Mutating an antibody Fv against a DUF4160 domain-containing protein

The target, a DUF4160 domain-containing protein from Pseudomonadota: MSPVVFRHRGYRFLFYANEGTPREPPHIHVIKDHIDAKFWLWPDVSLAYNDGFDARIVRKLIPIIEAQRGTIERAWNDFFGEAD

The starting Fv, with its heavy (HC) and light (LC) chains each numbered sequentially: VH: EVQLQQSGTVLARPGASVKMSCEASGYTFTDDRMHWLKKRPGQGLEWIGTINPAKGKTSYNQRFKGKAKLTAVTSTSTAYMELSSLTNEDSAVYYCTRQSTLTPLGNAFAYWGQGTTLTVSS VL: DIQMTQTTSSLSASLGDRVTISCRASQDILKDLTWYQQKPDGTVKLLIYYASRLYSGVPSRFSGSGSGTDYSLTISNLEQEDVANYFCQQSLVHPFTFGGGTKLEIK

Here is the predicted structure of the unmutated complex.
């Protein structure tokens, strides 16, 4: 199951359980209306891929993810055991 | 070593269709996205679209919807692009390139095929 | 679509020189900017990703900088092997878009 870490204005911020094995660097998926984007948390919040959000939305999502980095990392550690 | 081997030069007539290939090796084909690019002489590169080989899910540049069709065959680690209703404007070099989604390389393309030249002439 | 512009289409310099190649985006791309080298034989190599990060195996005389809409590639201590076409790419959103390139020659 893919636990939702938090929600913001209809966007779901979540992990896919299968992405911790093999261990990936910490990241977060953002889902809305069947559009998926993946963001790395380190060294800066940056796009891993974007399957359909426009630039305005991506610019809005990055500060939200930055503000929640601690929450996301805590949730990452709880689901996958250990963070870098 | 990661390698992307593209199919050979294609000569075609207007109105025809062609299907070109990009065979991947040296990595797990289903872990990454494959992208296709067009390069015409004297012009910059154009992004055609991408395919996620694990699911077959595609995303296209609007300018190429209806022109290009991207597919992948996981058993042979090969991506395909079909171009239909060819015109002289489709004459170009076409590249496949791999986007890593499992490491923080960003959206950069580290590995490119050698290119397939398509010439459409009357 | 986000347009990427390289206003200098060709550049001529001497061995040992420092050159700077510019790339401008039509809107803020949040440093999601990549630099490539295409050699005369057609091979394409990744140089710099995320505006300023050097790809593994690329000589340290290559560097990238910039933010927002304005980005630069700098090549220090030019060598003969640096004769190539250099182009930028944004990958913030689909469609990915590319600069038109800057061809570097050694005089």
């Amino acid at each position: 199951m893919s636990p939702v870490v938090f929600r913001h204005r209809g966007y779901r911020f979540l992990f896919y359980a299968n992405e911790g094995t093999p261990r990936e660097p910490p990241h977060i998926h953002v889902i809305k209306d069947h559009i998926d984007a993946k963001f790395w948390l380190w060294p800066d919040v940056s796009l891993a891929y974007n399957d359909g959000f426009d630039a305005r939305i991506v610019r809005k999502l990055i500060p939200i993810i930055e503000a929640q980095r601690g929450t996301i990392e805590r949730a990452w550690n709880d689901f996958f055991g250990e963070a870098d | 070593e990661v390698q992307l081997q593209q199919s050979g030069t294609v000569l075609a007539r207007p109105g025809a269709s062609v299907k070109m290939s990009c065979e991947a090796s040296g990595y797990t084909f289903t872990d990454d996205r494959m992208h296709w690019l067009k390069k015409r002489p004297g012009q910059g590169l154009e992004w055609i679209g991408t395919i996620n080989p694990a699911k077959g899910k595609t995303s296209y540049n609007q300018r190429f919807k209806g022109k290009a069709k991207l597919t992948a065959v996981t058993s042979t680690s090969t991506a395909y692009m079909e171009l239909s209703s060819l015109t002289n404007e489709d004459s170009a070099v076409y590249y496949c390139t791999r986007q890593s989604t499992l490491t923080p390389l960003g959206n950069a393309f580290a590995y490119w095929g050698q290119g397939t030249t398509l010439t459409v002439s009357s | 679509d986000i347009q990427m512009t390289q206003t200098t289409s060709s550049l001529s310099a001497s061995l040992g020189d420092r050159v700077t190649i510019s790339c401008r985006a039509s809107q803020d791309i949040l440093k999601d900017l990549t630099w490539y080298q295409q050699k005369p034989d057609g091979t394409v190599k990744l140089l710099i990703y995320y505006a300023s990060r050097l790809y593994s195996g690329v000589p340290s005389r290559f560097s990238g900088s910039g933010s927002g809409t304005d980005y630069s590639l700098t090549i220090s201590n030019l060598e003969q092997e640096d004769v190539a076409n250099y182009f930028c790419q944004q990958s913030l959103v689909h469609p990915f878009t590319f600069g038109g390139g800057t061809k570097l020659e050694i005089k």

All structures and binding effects here come from computation, and none is measured.

1. Is there any binding benefit from HC N107H with LC Y50F? No benefit is predicted, and no harm. HC N107, in CDR-H3, only grazes the target strand at L47, A48 and Y49. Histidine lays its ring against L47 and Y49 and hydrogen bonds to the backbone of target N50. In CDR-L2, LC Y50 rests on target S46, and phenylalanine keeps that contact while also reaching D44. However, HC T101 loses its packing with target Y49, which may offset the gains. The starting design remains the template, the best design so far and the one on which the next variant is built.

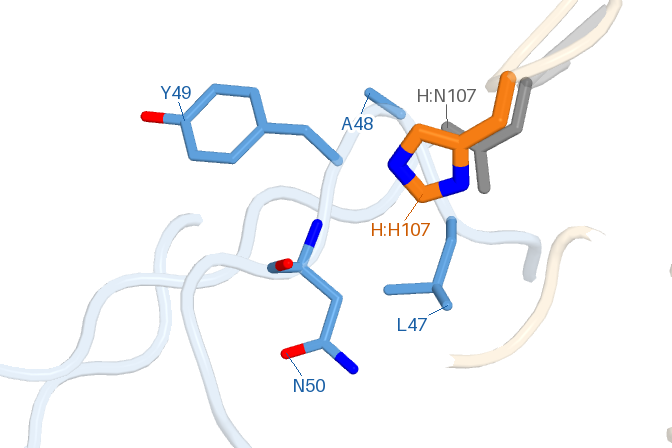
HC N107H beside target L47, A48, Y49 and N50, with the old side chain in gray, the new one in orange and target residues in blue. Here and below, any dashes link polar atoms that lie close in one sampled model; the description keeps to bonds found in a majority of the models.

2. Would you expect the variant with HC R33K and LC L92T to bind less or more avidly than the template? Far less avidly, according to the prediction. In the template, HC R33 of CDR-H1 lies against target Y49 and forms a salt bridge with D51. LC L92 of CDR-L3 covers A55 and V58 on a target helix, while its backbone hydrogen bonds to N50. The variant has no reliable pose, so its contacts are unknown. Lysine keeps the charge but lacks arginine's flat guanidinium group, and threonine is shorter and more polar than leucine. Either change could be responsible, and neither is kept.

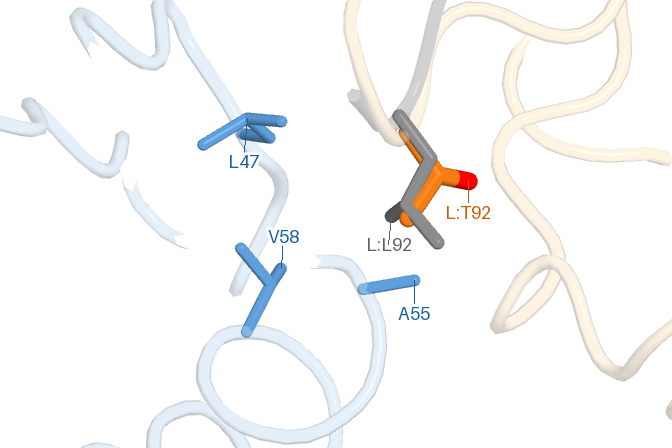
LC L92T with target L47, A55 and V58.

3. Should you prioritize HC T101Y when choosing which binders to make? No, move it down the queue, because predicted binding falls. HC T101, in CDR-H3, touches two target strands, hydrogen bonding to K38 through its backbone and packing against Y49. With tyrosine there, the complex cannot be modelled with confidence. One possible reading is that a broad, rigid ring is hard to fit at this spot without displacing the loop. The template keeps its threonine.

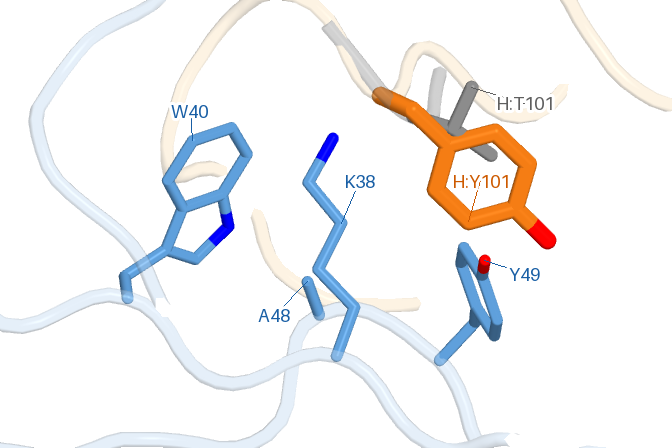
HC T101Y among target K38, W40, A48 and Y49.

4. Relative to the template, is the variant with HC T101Q and LC L92W a tighter or a looser binder? It is predicted to be much looser. The template's contacts at stake are those of HC T101 with target K38 and Y49, and of LC L92 with N50, A55 and V58. No trustworthy pose emerges to show what replaces them. Tryptophan may be too bulky for the helical patch that leucine covers. Both variants that replace LC L92 fare badly, though each carries a second mutation that could explain the loss. This pair is dropped.

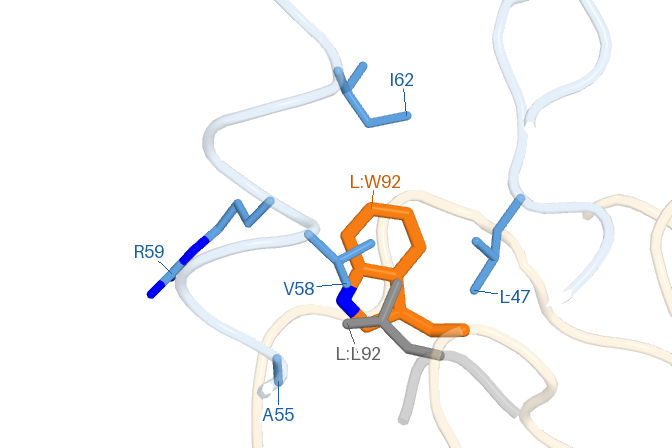
LC L92W near target L47, A55, V58, R59 and I62.

5. Can you order HC T101R without worrying about losing binding? Yes, predicted binding holds steady. Threonine's contacts with target K38 and Y49 give way to packing and a salt bridge between the arginine and E24, on a target loop. Elsewhere, HC K57 pairs with target D51 and HC L102 settles against P22. So position 101 can accept a long side chain, perhaps because this one is flexible and finds an opposite charge. The exchange appears roughly even, and the template is unchanged.

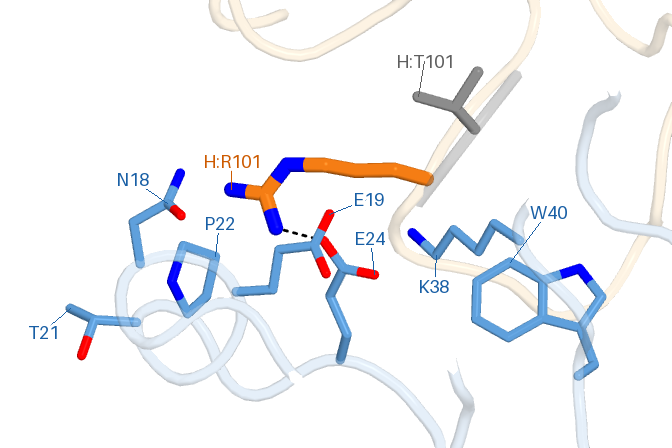
HC T101R with target N18, E19, T21, P22, E24, K38 and W40.

6. Does HC L102K bring any binding benefit? Yes, a predicted benefit. HC L102, in CDR-H3, packs against target E24 but has nothing to offer its carboxylate. Lysine preserves the packing, as its hydrocarbon stem allows, and adds a salt bridge through its amino group. Unlike the arginine at position 101, it pairs with E24 without giving up an existing contact, which plausibly explains the gain. This variant becomes the template.

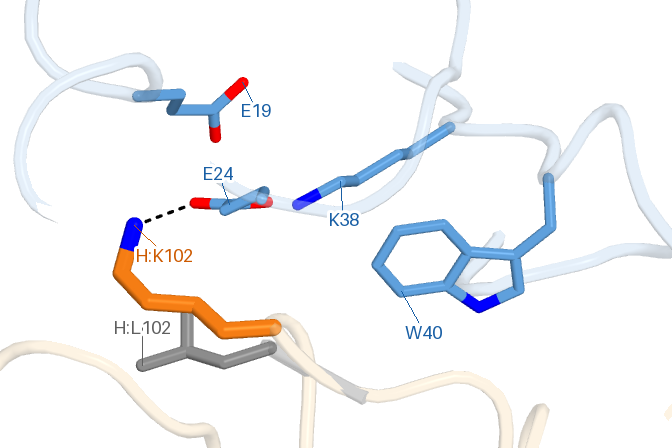
HC L102K with target E19, E24, K38 and W40.

7. Does the HC P104Q variant bind the target less or more avidly than the template? About equally, by prediction. HC P104, further along CDR-H3, sits against target P25 and the ring of W40. Glutamine retains both contacts and adds a hydrogen bond to the backbone of W42. A new hydrogen bond need not pay off, since both partners must give up bonds to water to form it, and that may be the case here. Proline stays.

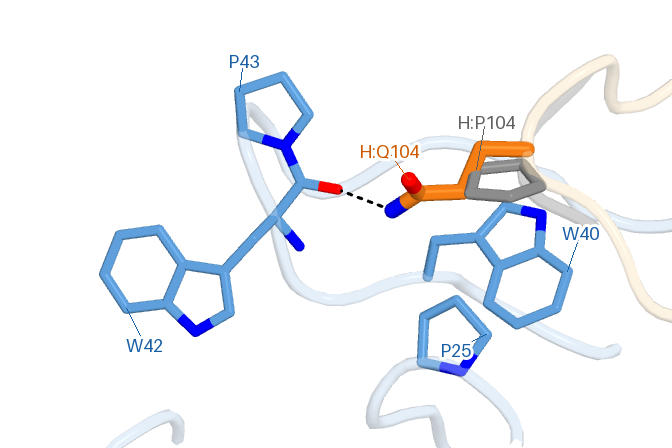
HC P104Q beside target P25, W40, W42 and P43.

8. Does HC K102Y with LC L30G deserve priority among the binders to make? No, predicted binding drops steeply. In the template, HC K102 packs and pairs with target E24, while LC L30 of CDR-L1 leans on R59 in the target helix. The variant's placement is too uncertain to yield contacts. Tyrosine cannot form the salt bridge, and glycine removes a side chain and may loosen its loop. The uncharged leucine at HC 102 still gave a usable pose, so the lost charge is probably not the whole explanation. Neither mutation goes forward.

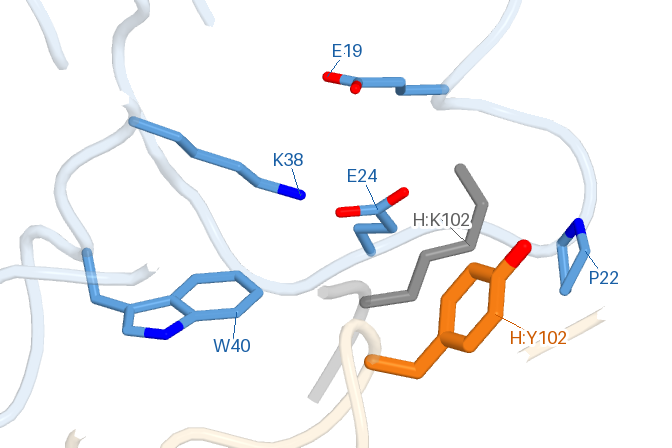
HC K102Y with target E19, P22, E24, K38 and W40.

9. Is the variant with HC T103R and LC L30S a tighter or a looser binder than the template? Tighter, the prediction says. HC 103, in CDR-H3, only brushes target W40, whether it is threonine or arginine. LC L30 packs against target R59, whereas the smaller serine makes only glancing contact with R59 and I62. Its neighbor LC D28 now packs on R59, so serine may make room for an acidic residue beside that positive side chain. This is an inference, and the two mutations cannot be separated here. Both enter the template.

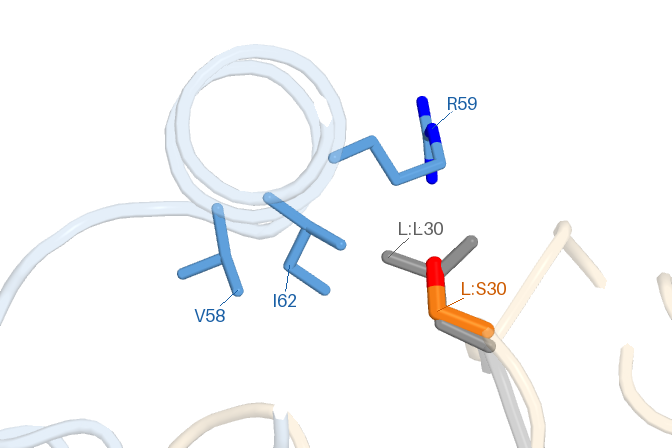
LC L30S near target V58, R59 and I62.

10. Can you order HC N52D with LC H94Y and not worry about losing binding? Yes, binding is expected to improve. In the current template, LC H94 of CDR-L3 hardly reaches target N50. The longer tyrosine packs against N50 and D51 and hydrogen bonds to D51, whose carboxylate is a natural partner for a hydroxyl. HC 52, in CDR-H2, has no lasting target contact before or after, but nearby HC K57 gains a salt bridge with D51. Fuller engagement of D51 is a likely reason for the gain, although either mutation or both could contribute. The template takes both.

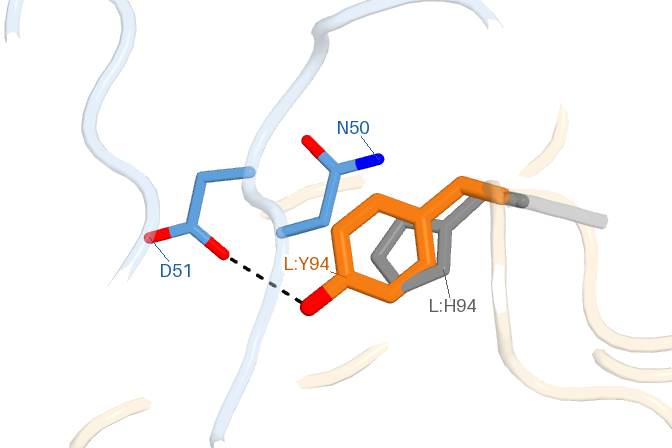
LC H94Y with target N50 and D51.

11. Is any binding gained from HC A54G with HC P104R? None is predicted, and none is lost. HC 54, in CDR-H2, makes no consistent contact as alanine or glycine. Arginine at HC 104 keeps proline's packing on target P25 and W40, extends it to W42 and hydrogen bonds to that residue's backbone. As with glutamine, reaching W42 seems to add little. The template stays as it is.

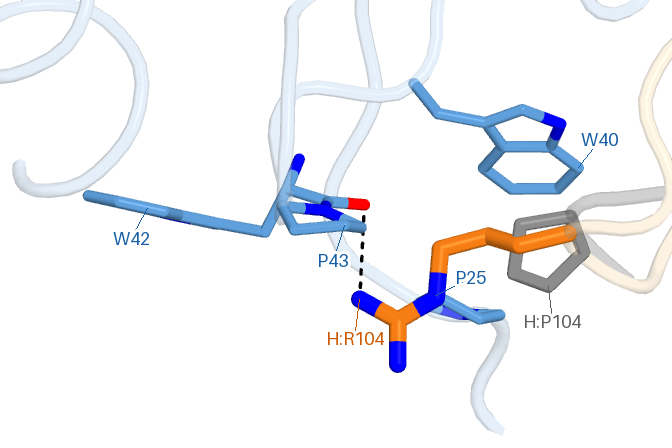
HC P104R beside target P25, W40, W42 and P43.

12. Would the variant with HC R103W and HC N107W bind less or more avidly than the template? Much less avidly, in the model. Both template residues touch the target only lightly. HC W103 packs on target P25 and W40 and hydrogen bonds to E24 through its backbone. HC W107 spreads along L47, A48, Y49 and N50, forming a backbone-to-backbone hydrogen bond with A48. Meanwhile, HC R33 loses its packing on Y49, HC Q99 its hydrogen bond to the A48 backbone, and HC K102 its salt bridge with E24. The two large rings appear to win their contacts by displacing more valuable ones, and the pair is discarded.

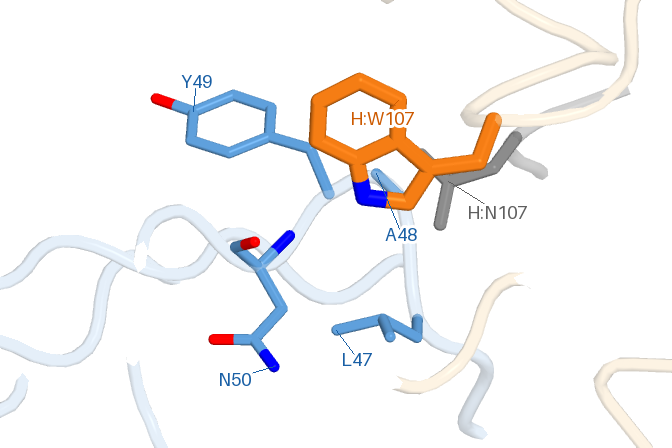
HC N107W along target L47, A48, Y49 and N50.

13. Should HC R103T with HC L105I go to the front of your queue? There is no particular reason, as predicted binding is essentially unchanged. The restored threonine skims target W40 just as arginine does, and HC 105 has no stable contact as leucine or isoleucine. The salt bridge between HC K57 and target D51 disappears without evident cost, suggesting that it is dispensable. The template is retained.

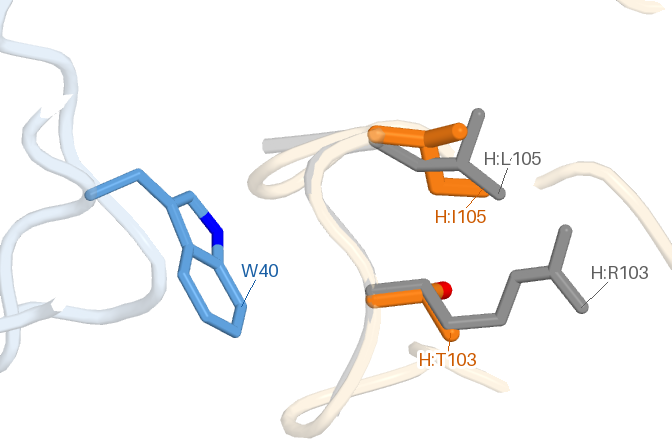
HC R103T and HC L105I with target W40.

14. Compared with the template, does HC R103T with LC Y55H bind more tightly or more loosely? Neither, since predicted affinity roughly matches. HC 103 again stays at the edge of target W40, and LC 55, in CDR-L2, makes no steady contact with either side chain. Two variants now give up HC R103 at no clear cost. This hints that LC L30S mattered more in variant 9, though it is never tested alone. The template does not change.

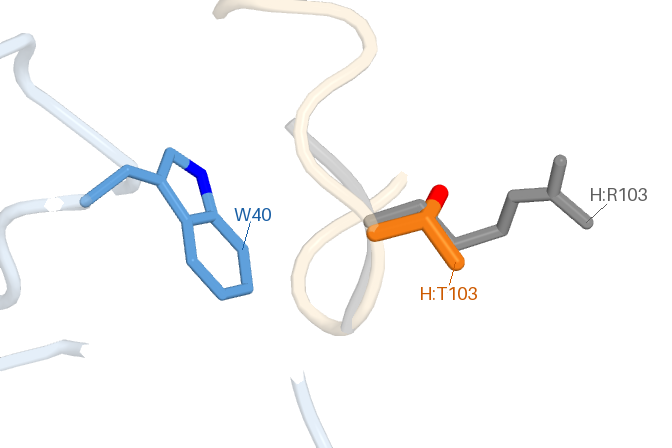
HC R103T near target W40.

15. Is it safe to order HC S100P with HC P104R if you want to preserve binding? Yes, it should hold, by prediction. HC 100, in CDR-H3, has no persistent target contact as serine or proline. HC R104 maintains proline's packing against target P25 and W40 and again hydrogen bonds to the W42 backbone. Every side chain tried at 104 covers P25 and W40, which may be why they perform alike. Neither mutation is adopted.

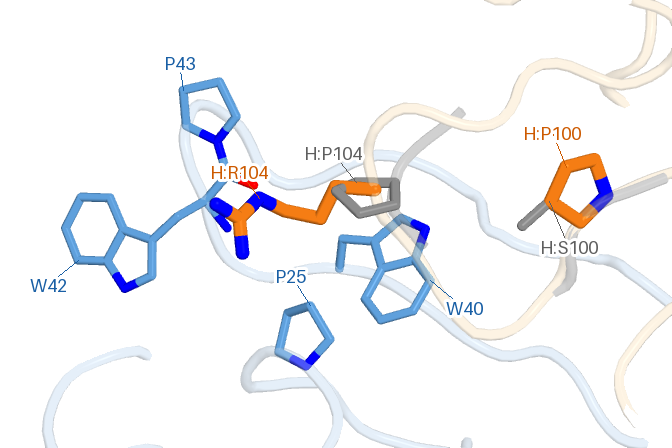
HC P104R and HC S100P with target P25, W40, W42 and P43.

The best design overall is variant 10, carrying HC N52D, L102K and T103R with LC L30S and H94Y. It is predicted to bind far better than the starting Fv, and its modelled interface is moderately confident.

Its sequence: VH: EVQLQQSGTVLARPGASVKMSCEASGYTFTDDRMHWLKKRPGQGLEWIGTIDPAKGKTSYNQRFKGKAKLTAVTSTSTAYMELSSLTNEDSAVYYCTRQSTKRPLGNAFAYWGQGTTLTVSS VL: DIQMTQTTSSLSASLGDRVTISCRASQDISKDLTWYQQKPDGTVKLLIYYASRLYSGVPSRFSGSGSGTDYSLTISNLEQEDVANYFCQQSLVYPFTFGGGTKLEIK

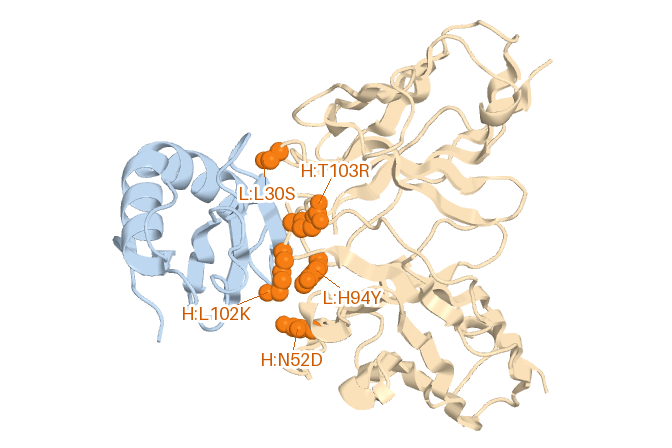
The whole final complex, with the target in pale blue, the binder in pale orange and the side chains that differ from the start as orange spheres.

The predictions favor a binder that meets this target's acidic loop residues with positive charges or hydrogen bond donors. Target E24 suits lysine at HC 102, the only gain traced to a single mutation. D51 is met by arginine at HC 33 and tyrosine at LC 94, with optional help from HC K57. D44 pairs with LC R53, which is never varied.

Along the target's strands, the favored design keeps HC Q99 bonded to the A48 backbone, HC T101 against K38 and Y49, and an aromatic ring at LC 50 against S46. Proline, glutamine or arginine at HC 104 can cover P25 and W40. On the target helix, it keeps the medium-sized hydrophobic LC L92 and V93 around A55, while LC Q27 and D28 engage R59 beside a small serine at LC 30.

The predictions argue against large aromatic residues in CDR-H3, whether tyrosine at HC 101 or tryptophans at HC 103 and 107 together. Evidence from paired mutations also calls for caution in replacing HC R33 or LC L92, and in combining HC K102Y with LC L30G. New contacts look most useful when they leave the existing ones in place.